Mutating a nanobody against a Filomicrobium Crp/Fnr regulator

The target is a putative Crp/Fnr family transcriptional regulator from Filomicrobium, possibly a single domain: MYFDFDHMERLGARSHSFDAGEKIFLQNEHGNVLYVVRTGRVEVITFGKVLEKVGANGIVGEIAFVDGGPRSAAALASEKTDVMVLDKDAFSAIIREDPDFALHVMRVMAERLRRLNLVGHH

The starting nanobody, numbered sequentially along its chain: QVQLVESGGGLVQSGDSLRLSCTASGRIDISYFMGWYRQAPGKRRELVADIFFDGRRFYADSVKGRFTISRDNTKDTVYLQMNSLKPEDTAVYYCNATDLVAGEEYWGKGTQVTVSS

The predicted pose of the binder on its target:
Amino acid sequence: MYFDFDHMERLGARSHSFDAGEKIFLQNEHGNVLYVVRTGRVEVITFGKVLEKVGANGIVGEIAFVDGGPRSAAALASEKTDVMVLDKDAFSAIIREDPDFALHVMRVMAERLRRLNLVGHH
Amino acid sequence: QVQLVESGGGLVQSGDSLRLSCTASGRIDISYFMGWYRQAPGKRRELVADIFFDGRRFYADSVKGRFTISRDNTKDTVYLQMNSLKPEDTAVYYCNATDLVAGEEYWGKGTQVTVSS
């Protein structure tokens, strides 16, 4: 999946950087943004273990963003990581011009749901 | 509730060493990870070093090779050994502890480090 990050920024997405070792968000925090990784690596962590490592063009924080609930996992930068930060207004503007972005978020959620069902042996 | 108490700050000369300590009091879970942040006047608070729950250690680029983070789990204490100090290391240093299971974050009150040229 390819993203035009400059265009996202023009539509209201914000750039942000995390140093290696920085916390992006914690489990049970309230969150109203999602993150698209531009460069670097984010680890999604719950129950004290890494569930997933998310690189460039990956998405984190989508569940709480979509359902309005608390963060379901922690997200930590495992290297210097640059992200685009999308609030609801930016997300709405982006999907109005490119509906395929909404489908991409849904695919990410579906893949994560399938992975959790399969990883139950861990 | 966890409370964090920092110690070991002070005024030193460029090239000197300091060792900061942070002791957690109250109930502490083995899933905490702990770290050090610093904030210079007029600047944002920045991560200096931390130890992840799995033992991995991370350092800001500006301190790599000079600072070392370590942890003594039997005393609920984290240390920051700061060698070859420079004036740009002048800041208030804050201890942070994070419980990943509960999603709770705790901050100390900070300890001042001042490095004169």

All structures and outcomes here are computed, so statements about binding are predictions rather than measurements.

1. What does D50E+R56E+L100F do to the starting design, our first incumbent? The binder's D50 rests against target G21, R56 forms a salt bridge with target E43, and L100 grazes target L26, Q27, I45 and A74. Predicted binding is far weaker, and the model cannot place the variant reliably. Putting a negative charge opposite E43 is a plausible cause, though the other mutations may contribute.

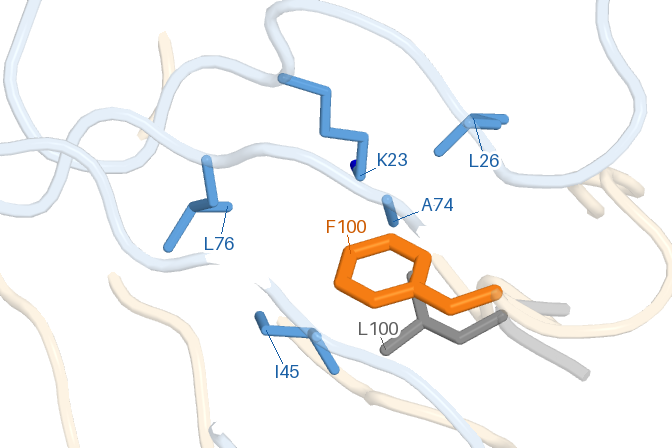
L100F near target K23, L26, I45 and A74, with the old side chain gray, the new one orange and target residues blue. In every panel, a dashed line is a polar contact in that particular model; only those that persist from model to model count as bonds in the text.

2. How does F58L+L100K fare? In CDR2, F58 lies across target A20, G21 and S78, while L100 in CDR3 makes only glancing contacts. The pair badly underperforms in silico, leaving the binding geometry uncertain. Leucine may cover less surface than the ring, and lysine may sit poorly beside nonpolar target I45 and A74.

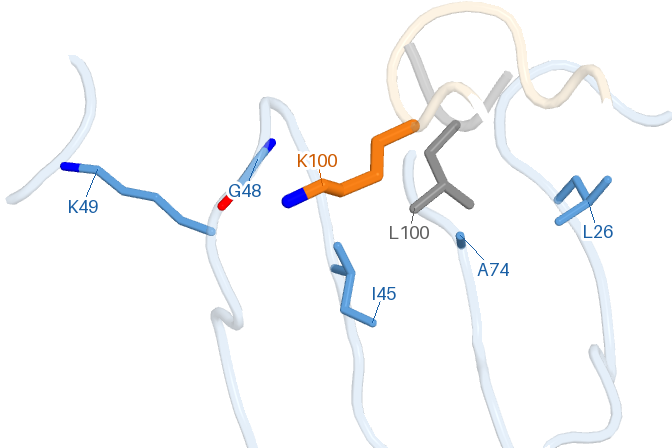
L100K near target L26, I45 and A74.

3. What about F53Y+R56L+G103N? The binder's F53 contacts target I45, G48 and K49, R56 pairs with target E43, and G103 skims target L26, Q27 and N28. The result is a large predicted loss, without a dependable docked structure. Leucine cannot form the salt bridge, a possible explanation that these three simultaneous mutations leave unconfirmed.

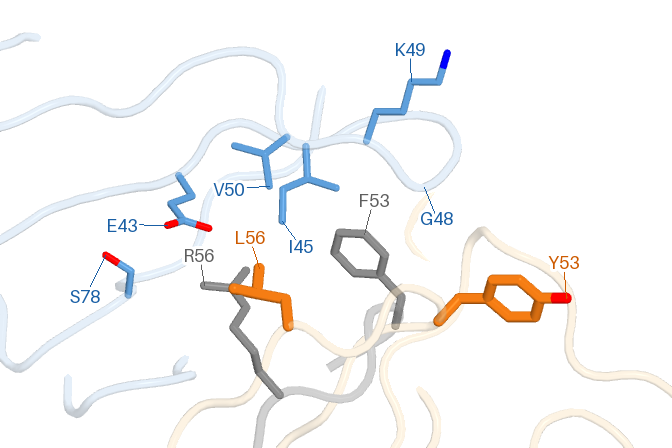
F53Y+R56L near target E43, I45, G48 and K49.

4. Where does F52L+T98A lead? F52 in CDR2 touches target G21 and L76, and T98 in CDR3 hydrogen-bonds to target K23 while leaning on K23 and L26. Predicted binding is stronger, and this becomes the incumbent. L52 keeps only the L76 contact, A98 keeps the packing without the hydrogen bond, and binder G103 gains a backbone-to-backbone hydrogen bond with target Q27. The smaller side chains may let CDR3 settle closer, though neither can be credited alone.

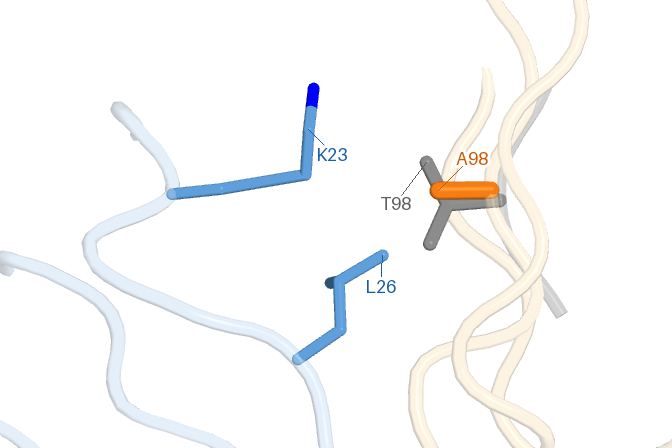
T98A beside target K23 and L26.

5. What happens with G103F? This CDR3 glycine supplies the new backbone bond to target Q27. The mutation is predicted to be deleterious. The ring meets target Q27 and N28, but the binder shifts, and both positions 100 and 103 lose their backbone bonds to Q27. Fresh contacts from binder Y32 to target I45 and A74 apparently do not compensate for a displaced loop.

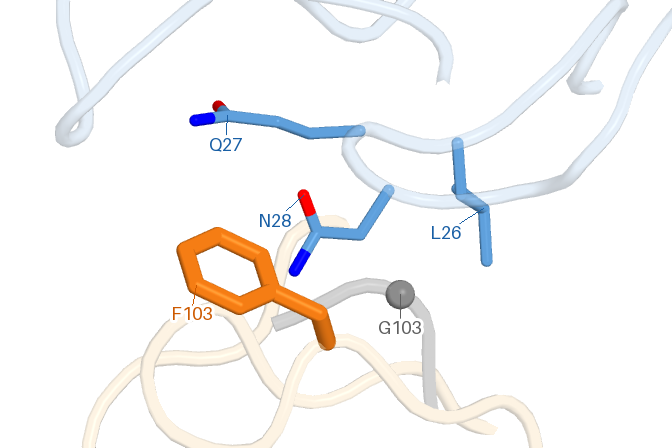
G103F beside target L26, Q27 and N28.

6. How does the model judge N96T+V101L? Both sit in CDR3, where N96 hydrogen-bonds to target K23 and V101 has a backbone hydrogen bond with target N28. The variant is less likely to bind, by the model. L101 preserves its bond, but T96 makes no lasting contact, and framework Y37 also loses a hydrogen bond to K23. Stripping two partners from that lysine probably accounts for the decline.

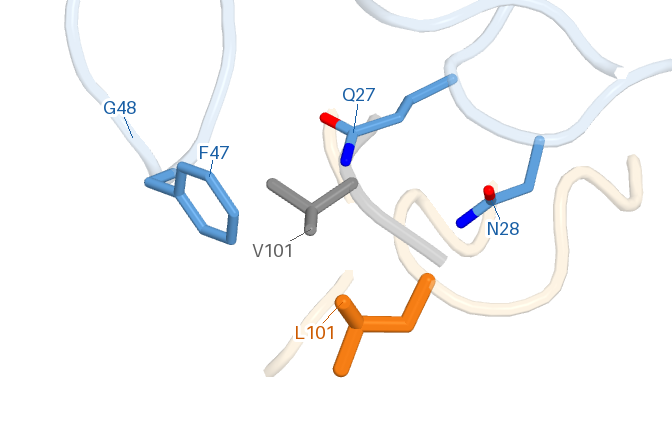
V101L near target Q27, N28, F47 and G48.

7. What comes of F58P+L100V+V101I? F58 covers target A20, G21 and S78; L100 now touches target K23 and A74 and bonds to the Q27 backbone; V101 bonds to target N28. Predicted binding is much weaker. Both backbone bonds survive, but V100 trades K23 for L26, P58 misses S78, and framework L47 parts from target E22. Proline may both remove useful surface and distort the binder's strand.

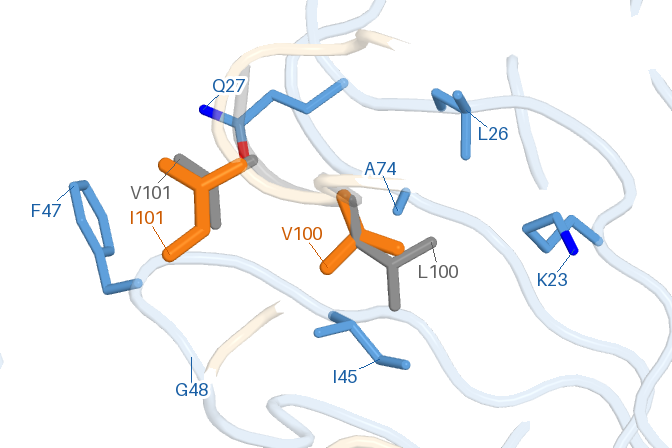
L100V+V101I near target L26, Q27, I45, F47 and A74.

8. And F58Q by itself? The only change is to the ring lying over target A20, G21 and S78. It produces a large predicted loss, and the model finds no convincing arrangement of the two chains. This time position 58 is responsible. A flat aromatic face probably suits the exposed backbone around G21 better than a flexible polar side chain does.

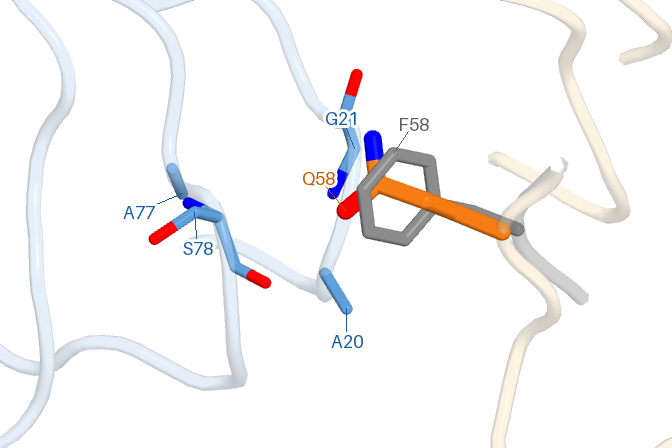
F58Q near target A20, G21 and S78.

9. What is the effect of F58D+A98F? F58 sits on that same patch, and A98 nestles against target K23 and L26. The variant falls far short of the incumbent in silico, with no trustworthy placement. Aspartate removes the aromatic face, and phenylalanine at 98 could additionally crowd CDR3.

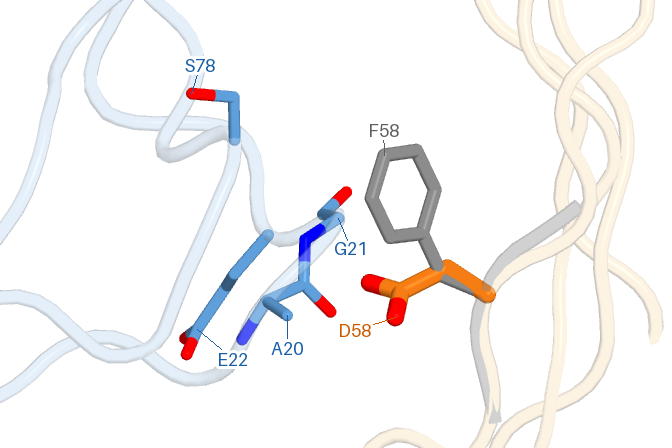
F58D overlaid on the incumbent's pose, near target A20, G21, E22 and S78.

10. How does R56M+N96W+E105N compare? R56 and E105 form salt bridges with target E43 and K23 respectively, and N96 hydrogen-bonds to K23. The model rates this variant far less likely to bind and cannot settle its position. None of the replacements carries a charge, and tryptophan is bulky, so lost pairing and crowding are both candidates.

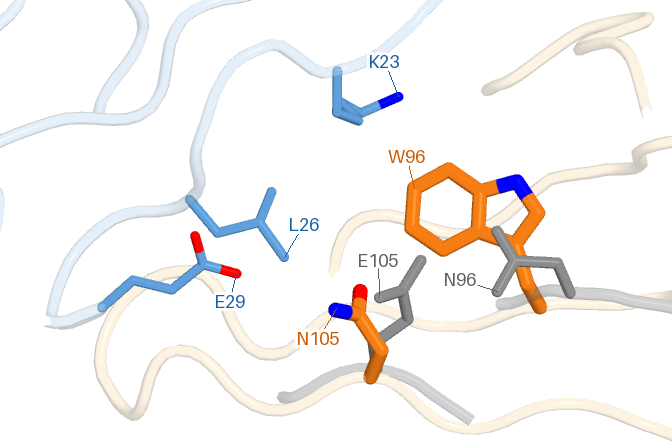
N96W+E105N near target K23, L26 and E29.

11. What does V101T bring? The CDR3 valine holds target N28 through a backbone hydrogen bond. The mutation is predicted to be beneficial and is carried forward. That bond persists and no new contact appears, so the contacts do not explain the gain. Threonine offers valine's shape with a hydroxyl, which might better suit the nearby target backbone.

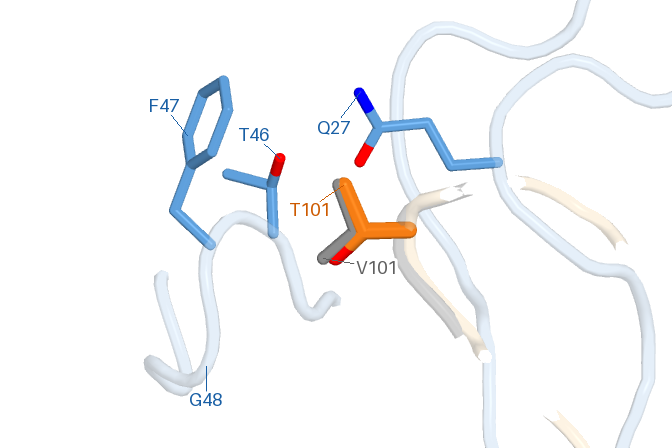
V101T near target Q27, T46, F47 and G48.

12. Where does D50N+N96H land? The binder's D50 touches target G21, and N96 is a hydrogen-bond partner of target K23. The pair underperforms in silico. N50 gains a hydrogen bond to the G21 backbone, but H96 has no stable contact, and binder Y37 and A98 both let go of K23. Binder E105 also approaches the like-charged target E29. As in trial 6, disturbing the lysine's partners is a likely cause.

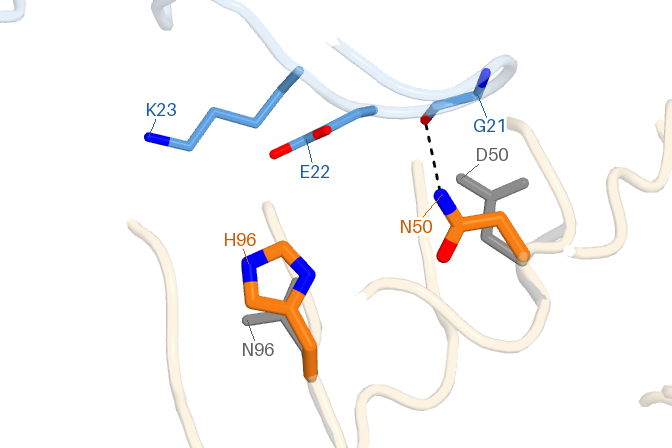
D50N+N96H near target G21, E22 and K23.

13. What follows from F33R+T101E+E105A? F33 in CDR1 presses against target K23, T101 bonds to target N28, and E105 pairs with K23's charge. Predicted binding drops sharply, and the orientation is unresolved. Adding a positive charge beside the lysine while removing a negative one could well be repulsive, though T101E may also matter.

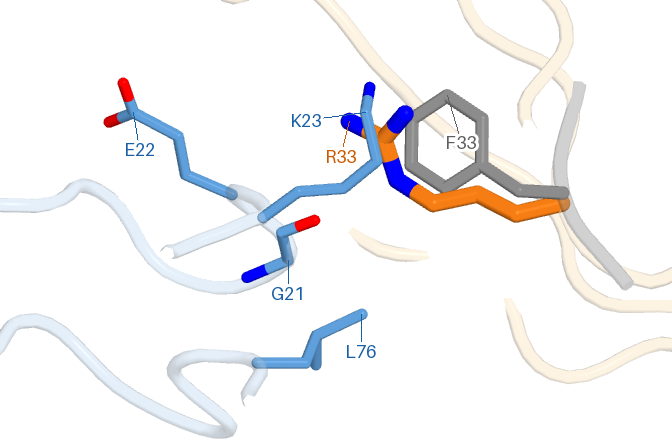
F33R overlaid on the incumbent's pose, near target G21, E22, K23 and L76.

14. How does S31N+F33L+R57A perform? Neither S31 in CDR1 nor R57 in CDR2 has a persistent contact, while F33 leans on target K23. The trio outperforms in silico and takes over as incumbent. L33 retains K23, N31 brushes target F47 and G48, and A57 stays clear. Binder I30, F58 and L100 gain contacts with target G48, L76 and I45 respectively, while binder F53 leaves I45 and G48. The benefit may come from this repacking, which cannot be assigned to one mutation.

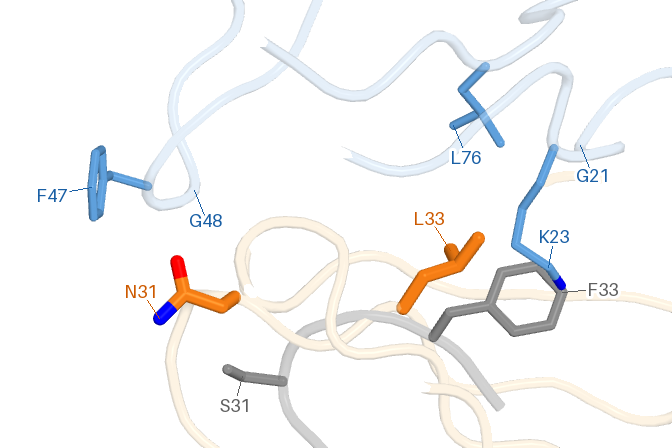
S31N+F33L near target G21, K23, F47 and G48.

15. What does E104K change? This CDR3 glutamate makes only slight contact with target L26. The charge reversal is predicted to be neutral, so the incumbent stays. Lysine grazes L26 just as lightly, suggesting that this side chain faces mostly solvent.

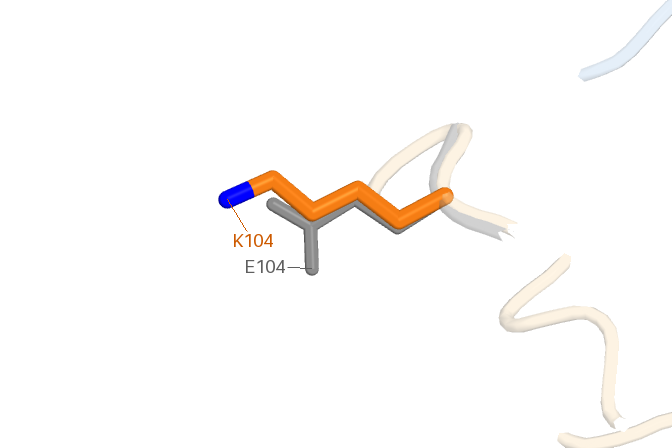
E104K, with no target residue close enough to draw.

16. What about F53Y+E104K together? The binder's F53 now has no consistent target contact, and E104 just reaches target L26. Predicted binding is essentially unchanged, and neither mutation is kept. Y53 stays off the target and K104 remains peripheral, so their new chemistry probably has little to act on.

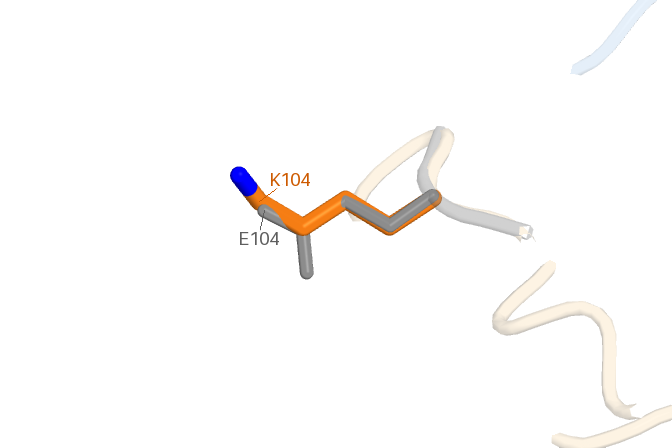
E104K in the double mutant, with no target residue near enough to show.

17. How does F58D+E104Y turn out? F58 now spans target G21, L76 and S78, while E104 skims target L26. The outcome is a large predicted loss. D58 touches only A20 and G21, Y104 remains marginal, and binder I30 and L100 lose target G48 and I45, although L33 gains target L76. Given trial 8, losing the ring at 58 is the likelier cause.

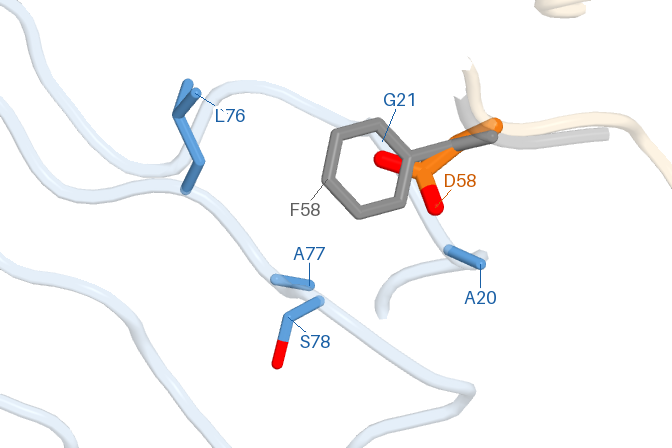
F58D near target A20, G21, L76 and S78.

The best design comes from trial 14 and carries S31N+F33L+F52L+R57A+T98A+V101T. It far outperforms the start in silico, with a confidently modelled interface.

Its sequence is: QVQLVESGGGLVQSGDSLRLSCTASGRIDINYLMGWYRQAPGKRRELVADILFDGRAFYADSVKGRFTISRDNTKDTVYLQMNSLKPEDTAVYYCNAADLTAGEEYWGKGTQVTVSS

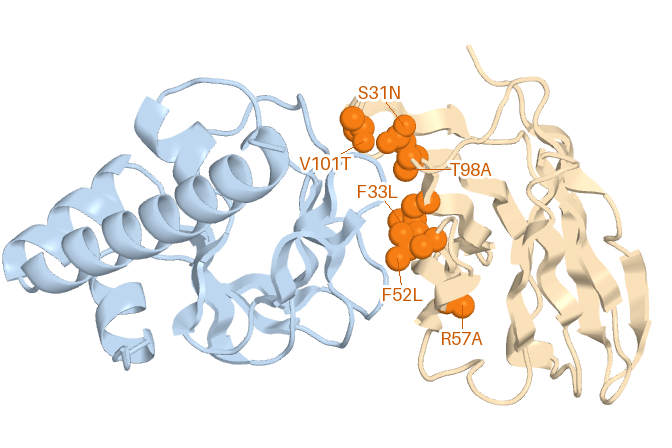
The final complex, with the target pale blue, the binder pale orange and side chains that differ from the start as orange spheres.

What does this target want? The predictions favor surrounding its K23 with polar partners, namely binder Y37, N96 and negatively charged E105, flanked by nonpolar L33 and small A98. They favor aromatic F58 over target G21, L76 and S78, with binder L47 and D50 also against G21. Positive R56 opposite target E43 looks worth keeping, although it is never mutated alone.

In CDR3, the model favors backbone bonds from L100 and G103 to target Q27, with the leucine touching target I45 and A74. It prefers threonine to valine at 101, which in the final complex bonds to both target N28 and the F47 backbone. Binder positions 53 and 104 appear tolerant in this design. The predictions argue against replacing F58, adding bulk at 103, removing K23's polar partners, or placing like charges opposite target K23 or E43.